A binder for the YwqK family antitoxin from Emticicia faced a problem of mixed chemistry. The site, built largely from strands and loops, set aromatic and aliphatic side chains among hydroxyls, amides and exposed backbone. Covering nonpolar surface generally helps two proteins associate, but covering a polar group carries a cost unless its hydrogen bonds to water are replaced.

Target sequence: MRLLIIFIIICLNWGCKKEQKIEIIWQTLANGEKKPMGVLIDRKKNGLWIEYYDNGKTGIIKSYRNNLLNGPSIVYSLNGRLTHVTNYLDSTYHGEYILYSCDTTCINIKGYYKHGKPVGIWDFYPQCDCRLSRKIDYGADGNKNDTLIDNHLEPILMNGDKIMEELEKSRKN

Starting minibinder, 73 residues: MEIKEPTKEELLKIVKFAVPVYKKYAKKGKYKYYSKYDFGSQMVFQILPEELGMPPPELTPKDIEKLIEEVEK

Predicted structure:
Amino acid sequence: MRLLIIFIIICLNWGCKKEQKIEIIWQTLANGEKKPMGVLIDRKKNGLWIEYYDNGKTGIIKSYRNNLLNGPSIVYSLNGRLTHVTNYLDSTYHGEYILYSCDTTCINIKGYYKHGKPVGIWDFYPQCDCRLSRKIDYGADGNKNDTLIDNHLEPILMNGDKIMEELEKSRKN
Amino acid sequence: MEIKEPTKEELLKIVKFAVPVYKKYAKKGKYKYYSKYDFGSQMVFQILPEELGMPPPELTPKDIEKLIEEVEK
Repeated sequence: MRLLIIFIIICLNWGCKKEQKIEIIWQTLANGEKKPMGVLIDRKKNGLWIEYYDNGKTGIIKSYRNNLLNGPSIVYSLNGRLTHVTNYLDSTYHGEYILYSCDTTCINIKGYYKHGKPVGIWDFYPQCDCRLSRKIDYGADGNKNDTLIDNHLEPILMNGDKIMEELEKSRKN
Repeated sequence: MEIKEPTKEELLKIVKFAVPVYKKYAKKGKYKYYSKYDFGSQMVFQILPEELGMPPPELTPKDIEKLIEEVEK
């Protein structure tokens, strides 16, 4: 049973006093199949919204409340593998962030945001072997940047420092 | 300090470094499970939070492949 149908049934059974305009938005796939993306309530995104790949597999699931990202945003690879989860409070990064390894046996990053800032403990596993490379404590309010562990594991990316240098030049900070 | 999402130009610069890494390490040793988009995704989704403290963009691996194709033109 689809989540959109359950939502409609709940609203009808509880006698919503104000008449709301409920619209189901659909995505047409390359093969002509139509799949439900999400619901508009009074022309605003609410609940789970799904974007599909052309092969019909889920690409992104986003959680909305009145057009604002609120709750998890979940991204999948083309083969259906979970790649990462980001959490929001009213379109601001807030809550857990998880990046999974490319074979999904390990986590590459686990950390937390609070009002758009990294906070608390962040763990970095840069390779697909579950070995911890770095642990950073940003403090409860993001006012620290203390490296608690640095195992100096060989990075998957050979030129990370050069990439950082180019990005800093581009931002002129 | 306010954290900004990367621009498309910044994403292209990040992905530009992914192509040589993919060509050098594709299907070798500990990278044997990595596709082109895995290297591109790793560049974007690992480096931004880990090195810059920036939030990752809302991109799929397919979007990363498109960025790689643009860099390769």

Every structure here was predicted, and every verdict on binding was computed from those models rather than measured. Each mutant was built on and compared with the template, meaning the best design so far.

The first mutant, E58W/T60D, altered two loop residues whose partners were unknown, since the starting binder could not be placed reliably on the target. It was disfavored by the calculation. Its own placement was also uncertain, leaving no contacts to explain the result.

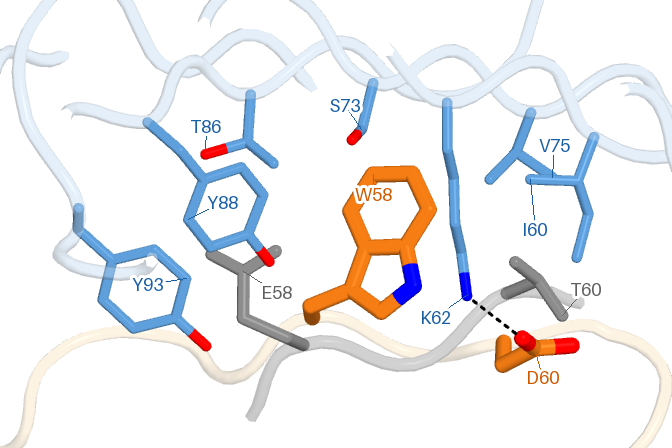
E58W/T60D near target I60, Y88 and Y93, with the old binder laid onto the new pose (old side chains gray, new ones orange, target residues blue). Dashes in these pictures mark polar contacts in a single prediction; the text goes by what most predictions agree on, which may be fewer bonds.

I3N exchanged a nonpolar loop residue, also without known partners, for a small amide. The calculation was indifferent. No dependable binding mode emerged, and the starting design remained the template.

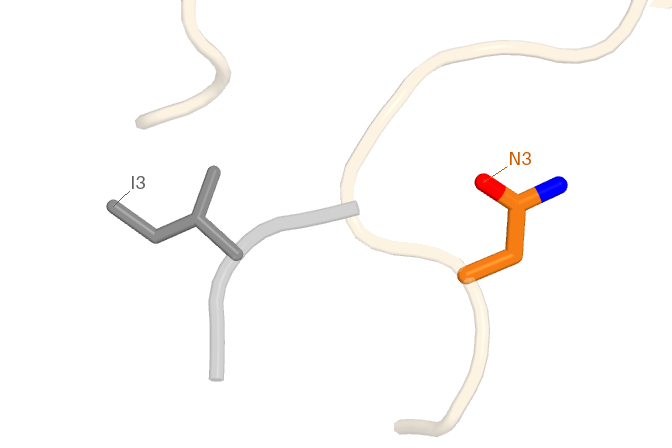
I3N, with the old binder laid onto the new pose and no target residue near enough to draw.

F17Y/F45N replaced a phenylalanine in each of the first two helices, neither with assignable contacts. The calculation favored the pair, which became the template. In a now well-defined complex, Y17 lay against target N159, K162 and I163, while N45 touched target L99 and made a backbone hydrogen bond to target Y97. The added polarity may have helped select one orientation, though neither mutation was tested alone.

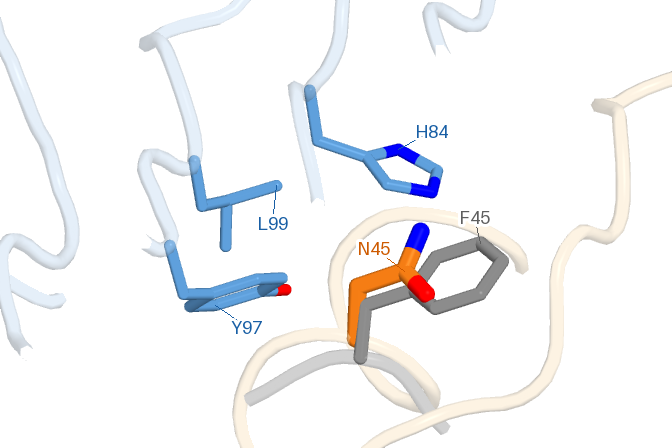
F45N beside target H84, Y97 and L99.

Y34R/Q42K put positive charges in place of Y34, which rested on target C102, and Q42, which hydrogen-bonded to the backbone of target Y100. This mutant was disfavored. The binder lost its defined placement, perhaps because long, flexible cations could not stand in for the ring or the amide.

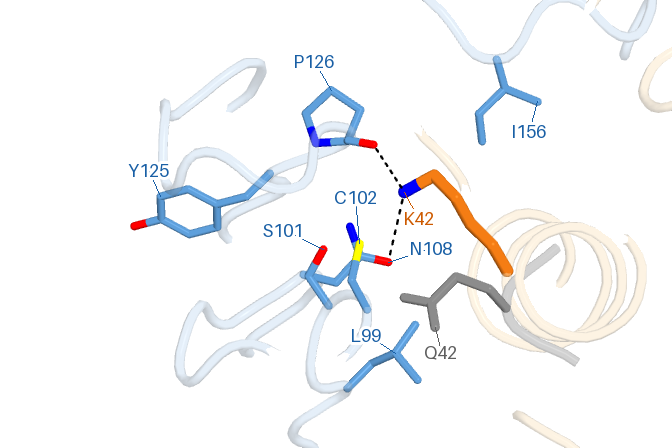
Q42K among target L99, S101, C102 and N108.

In M43Y/Q46R/P57N, the old methionine had touched target I156 and L157, the glutamine had touched target L99, I109 and P126, and the proline had no consistent partner. The calculation strongly disfavored the combination. Again no reliable complex formed. Larger side chains on helix 2 may have crowded a mostly nonpolar surface, but no single mutation could be blamed.

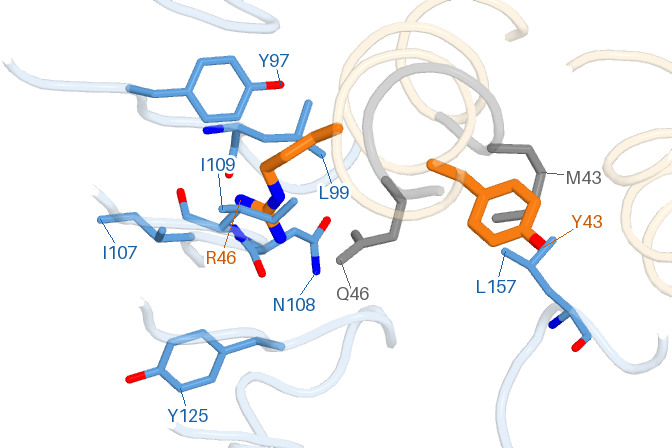
M43Y and Q46R near target L99, I109 and L157, with the mutant laid onto the template's pose.

Next came I3N/P49V/P55L. I3 had no regular contact, P49 in helix 2 lay against target Y97 and I109, and loop residue P55 met target Y93 and Y113. Favored by the calculation, all three were carried forward. N3 hydrogen-bonded to the backbone of target G116, V49 kept target I109, and L55 kept target Y113, although the hydrogen bonds from binder Q42 and N45 disappeared. The new bond may have helped, as may removing a proline from a helix.

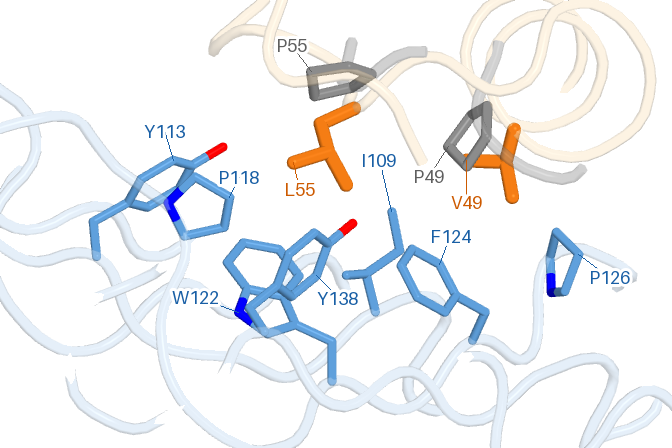
P49V and P55L near target I109, Y113 and W122, with the old binder laid onto the new pose.

E58D shortened a loop carboxylate that hydrogen-bonded to target S73 and Y88. It was neither favored nor disfavored, and the template stood. D58 bonded to target T86 and Y88 and made backbone hydrogen bonds to target Y93 and Y97, while binder Y31 lost target C102. The rearrangement apparently amounted to an even trade.

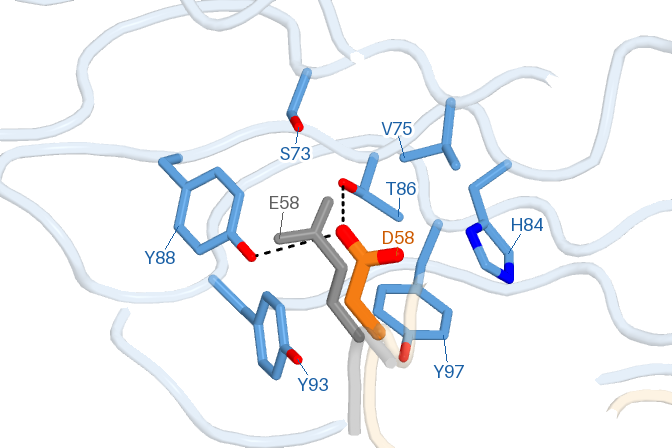
E58D amid target S73, T86, Y88 and Y93.

P57V/E58D paired that same shortening with replacement of the neighboring proline, which only grazed target H84 and Y93. The calculation favored this version, making it the template. V57 formed a backbone hydrogen bond to target H84, and D58 bonded to target S73, H84, T86 and Y88. Since E58D alone had been neutral, P57V evidently mattered, possibly by freeing the loop to seat the aspartate in this polar cluster.

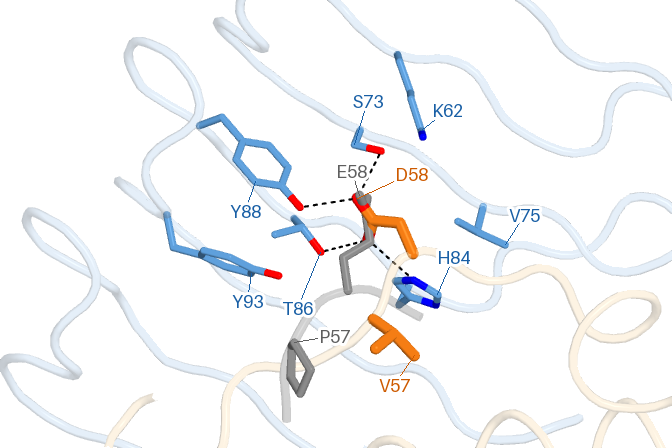
P57V/E58D with target S73, H84, T86 and Y88.

E5K/E10D/Y17F changed the binder's first loop and helix. E5 had hydrogen-bonded to target Y93, E10 had touched target L167, and Y17 had lain along target K162, I163 and E166. Predicted binding hardly moved, and the mutations were dropped. K5 and D10 only brushed the old partners, but F17 still covered target K162 and I163. New packing by binder V21 and Y31 may have offset the losses.

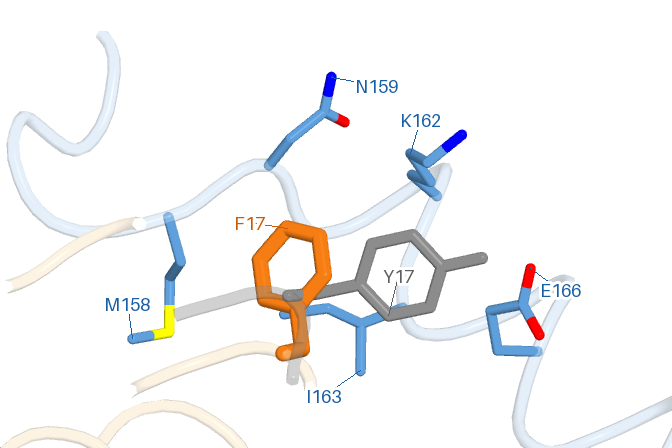
Y17F beside target N159, K162, I163 and E166.

Q42E/E51Q moved a negative charge along helix 2, where Q42 touched target L99 and N108 and binder E51 touched target L157. The swap was favored and adopted. E42 hydrogen-bonded to target S101 and N108, and Q51 to the backbone of target L157. Both made chemical sense: a carboxylate accepts hydrogen bonds, as the lysine tried earlier at 42 could not, and an amide can donate one to a backbone carbonyl. Their separate contributions remained unknown.

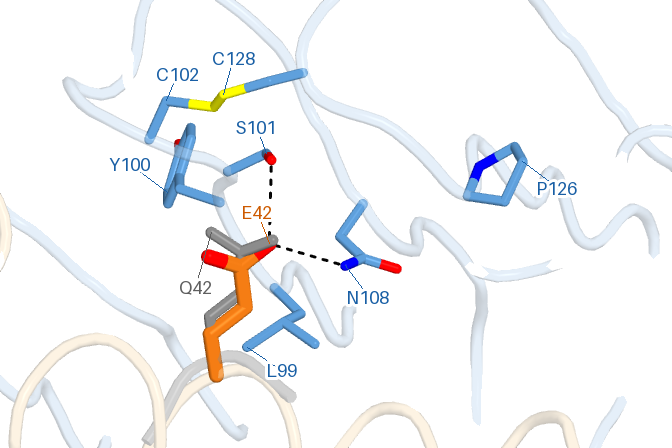
Q42E with target L99, S101 and N108.

V21K lengthened and charged a helix 1 residue that leaned on target L157. The calculation favored it, so it joined the template. K21 retained that contact, plausibly through its hydrocarbon stem. Elsewhere, binder Y34, F39 and L55 gained packing against target D103, L157 and G116, respectively, while E5, E10 and K13 of the binder lost polar interactions. The local contact alone did not explain the gain.

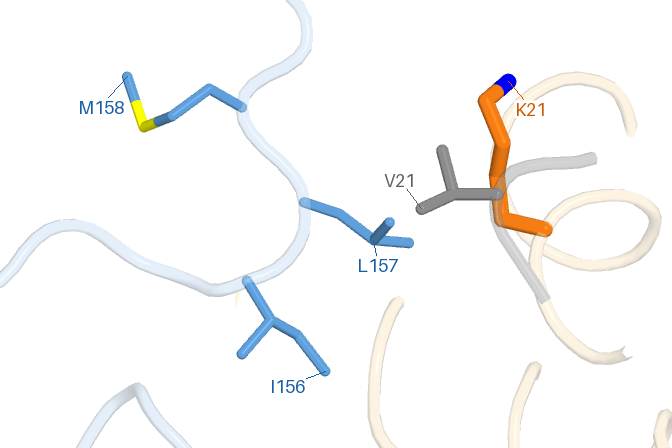
V21K next to target I156, L157 and M158.

N45I placed a branched, nonpolar side chain where asparagine touched target L99. It was strongly disfavored by the calculation. I45 still reached L99, but the binder shifted, and its Y25 and K32 lost hydrogen bonds to target I156 and D103. The small, polar asparagine seemed to support an orientation on which distant contacts depended.

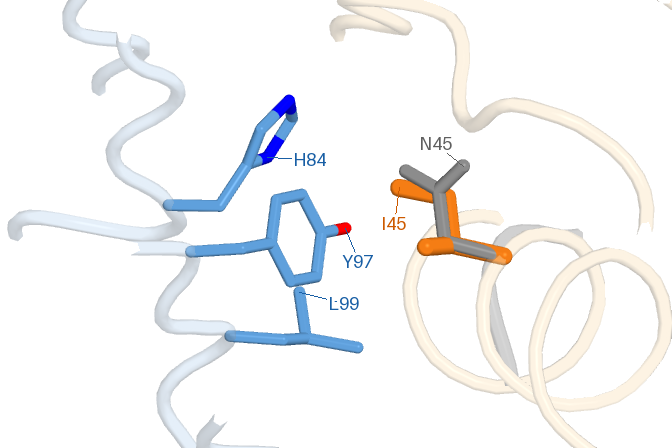
N45I facing target H84, Y97 and L99.

Y33K/P61W altered two separate regions. Loop residue Y33 had packed against target R81 and D103, with backbone hydrogen bonds to target N79 and D103, and P61 in helix 3 had rested on target Y53 and L78. The calculation disfavored the pair. W61 kept the proline's partners and added a backbone hydrogen bond to Y53, but K33 held no lasting contact, and its neighbors lost interactions too. Loosening of that loop was the likelier cause.

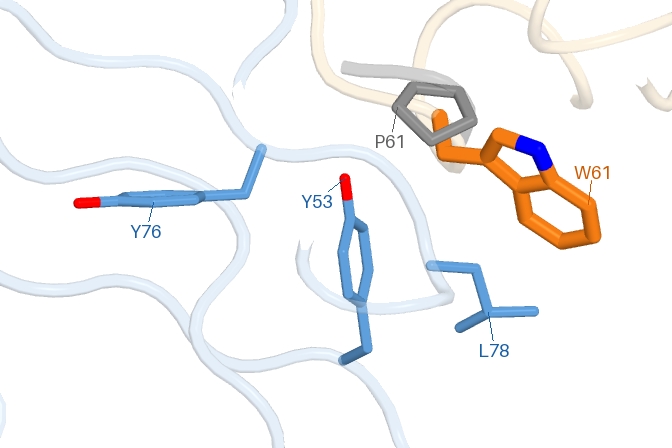
P61W near target Y53, Y76 and L78.

K13A/I14L/Y17F made helix 1 less polar. K13 had skimmed target I163, I14 had no stable partner, and Y17 had packed against target L157 and I163 while hydrogen-bonding to the backbone of target M158. The calculation showed no clear preference, so the template stayed. F17 kept the packing without the bond, and L14 reached target I163 and M164, which may have compensated.

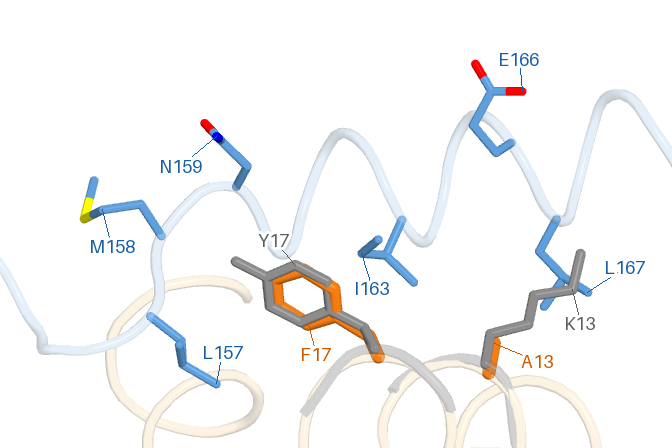
K13A and Y17F with target L157, M158, I163 and L167.

N45F/L55Q restored the original phenylalanine where N45 met target L99, and put an amide where L55 met target Y93, Y113 and G116. This mutant was disfavored by a wide margin. F45 touched target H84 and L99, Q55 lost G116, and binder Y25 and Y33 lost hydrogen bonds. The resemblance to N45I suggested that nonpolar bulk at 45 was again unwelcome, though L55Q may have contributed.

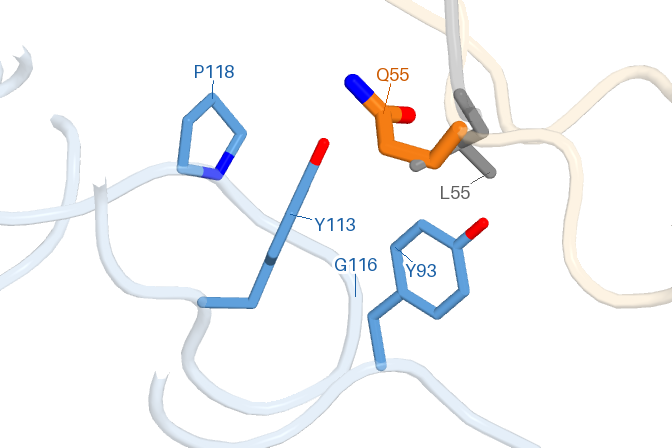
L55Q among target Y93, Y113, G116 and P118.

T60F enlarged a loop residue that sat against target Y53 and I60. The calculation disfavored it. The ring spread over target E51, Y52, G59 and I60, but binder D38 and P61 both lost their hold on target L78. Its bulk probably disturbed the surrounding fit.

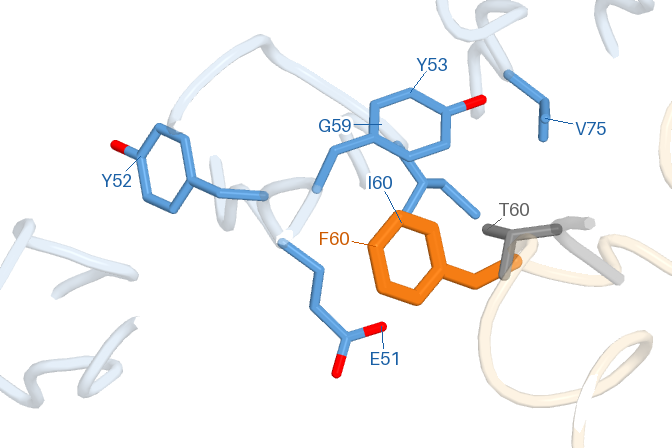
T60F beside target E51, Y52, Y53 and I60.

V49A/L52I trimmed a valine packed against target I109 and W122 and reshaped a leucine with no persistent contact. The pair was disfavored. I52 found target M164, but A49 made only glancing contact with target I109 and Y113, suggesting that alanine was too small to cover this nonpolar patch.

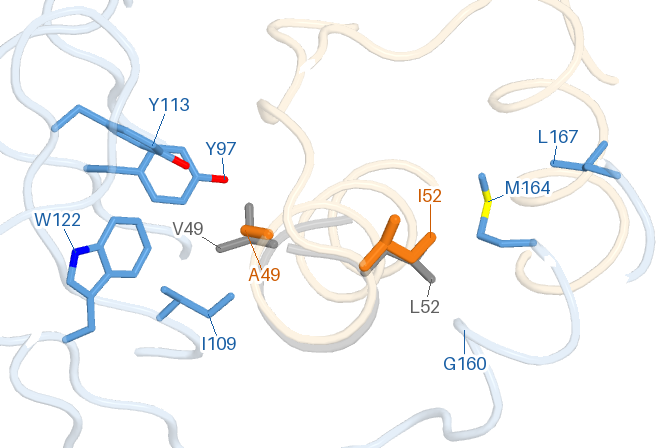
V49A/L52I with target I109, Y113, W122 and M164.

The best design overall was therefore the template established by V21K, carrying I3N/F17Y/V21K/Q42E/F45N/P49V/E51Q/P55L/P57V/E58D. The calculation strongly favored it over the start and modelled its interface with confidence.

Final sequence: MENKEPTKEELLKIVKYAVPKYKKYAKKGKYKYYSKYDFGSEMVNQILVEQLGMLPVDLTPKDIEKLIEEVEK

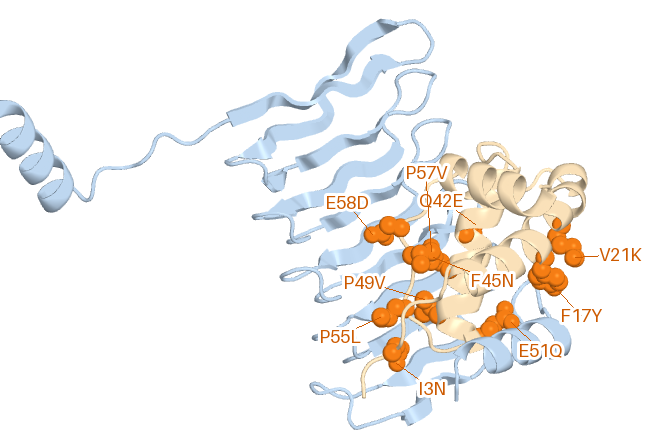
The final complex, with the target pale blue, the binder pale orange and side chains that differ from the start as orange spheres.

Taken together, the predictions favored a binder that matched this target patch by patch. Along helix 2, that meant a hydrogen-bond acceptor at 42 for target S101 and N108, a small amide at 45 beside target L99, a valine-sized nonpolar group at 49 for target I109 and W122, and an amide at 51 for the backbone of target L157. In helix 1, an aromatic ring at 17 covered target L157 and I163, with no clear need for its hydroxyl, and lysine was preferred to valine at 21.

In the binder's loops, the favored arrangement placed leucine at 55 against target Y93 and Y113, and valine at 57 ahead of an aspartate at 58 that engaged target S73, H84, T86 and Y88. Tyrosines at 33 and 34 lay around target D103, a compact threonine at 60 met target Y53 and I60, and residue 3 paired with target G116 through backbone alone.

The clearest things to avoid, because single mutations isolated them, were isoleucine at 45 and phenylalanine at 60. Combined mutations also cautioned, less directly, against phenylalanine at 45, alanine at 49 and positive charges at 33, 34, 42 and 46. Added nonpolar bulk did not improve predicted binding when it came at the expense of the hydrogen bonds that held the binder to the target's loops.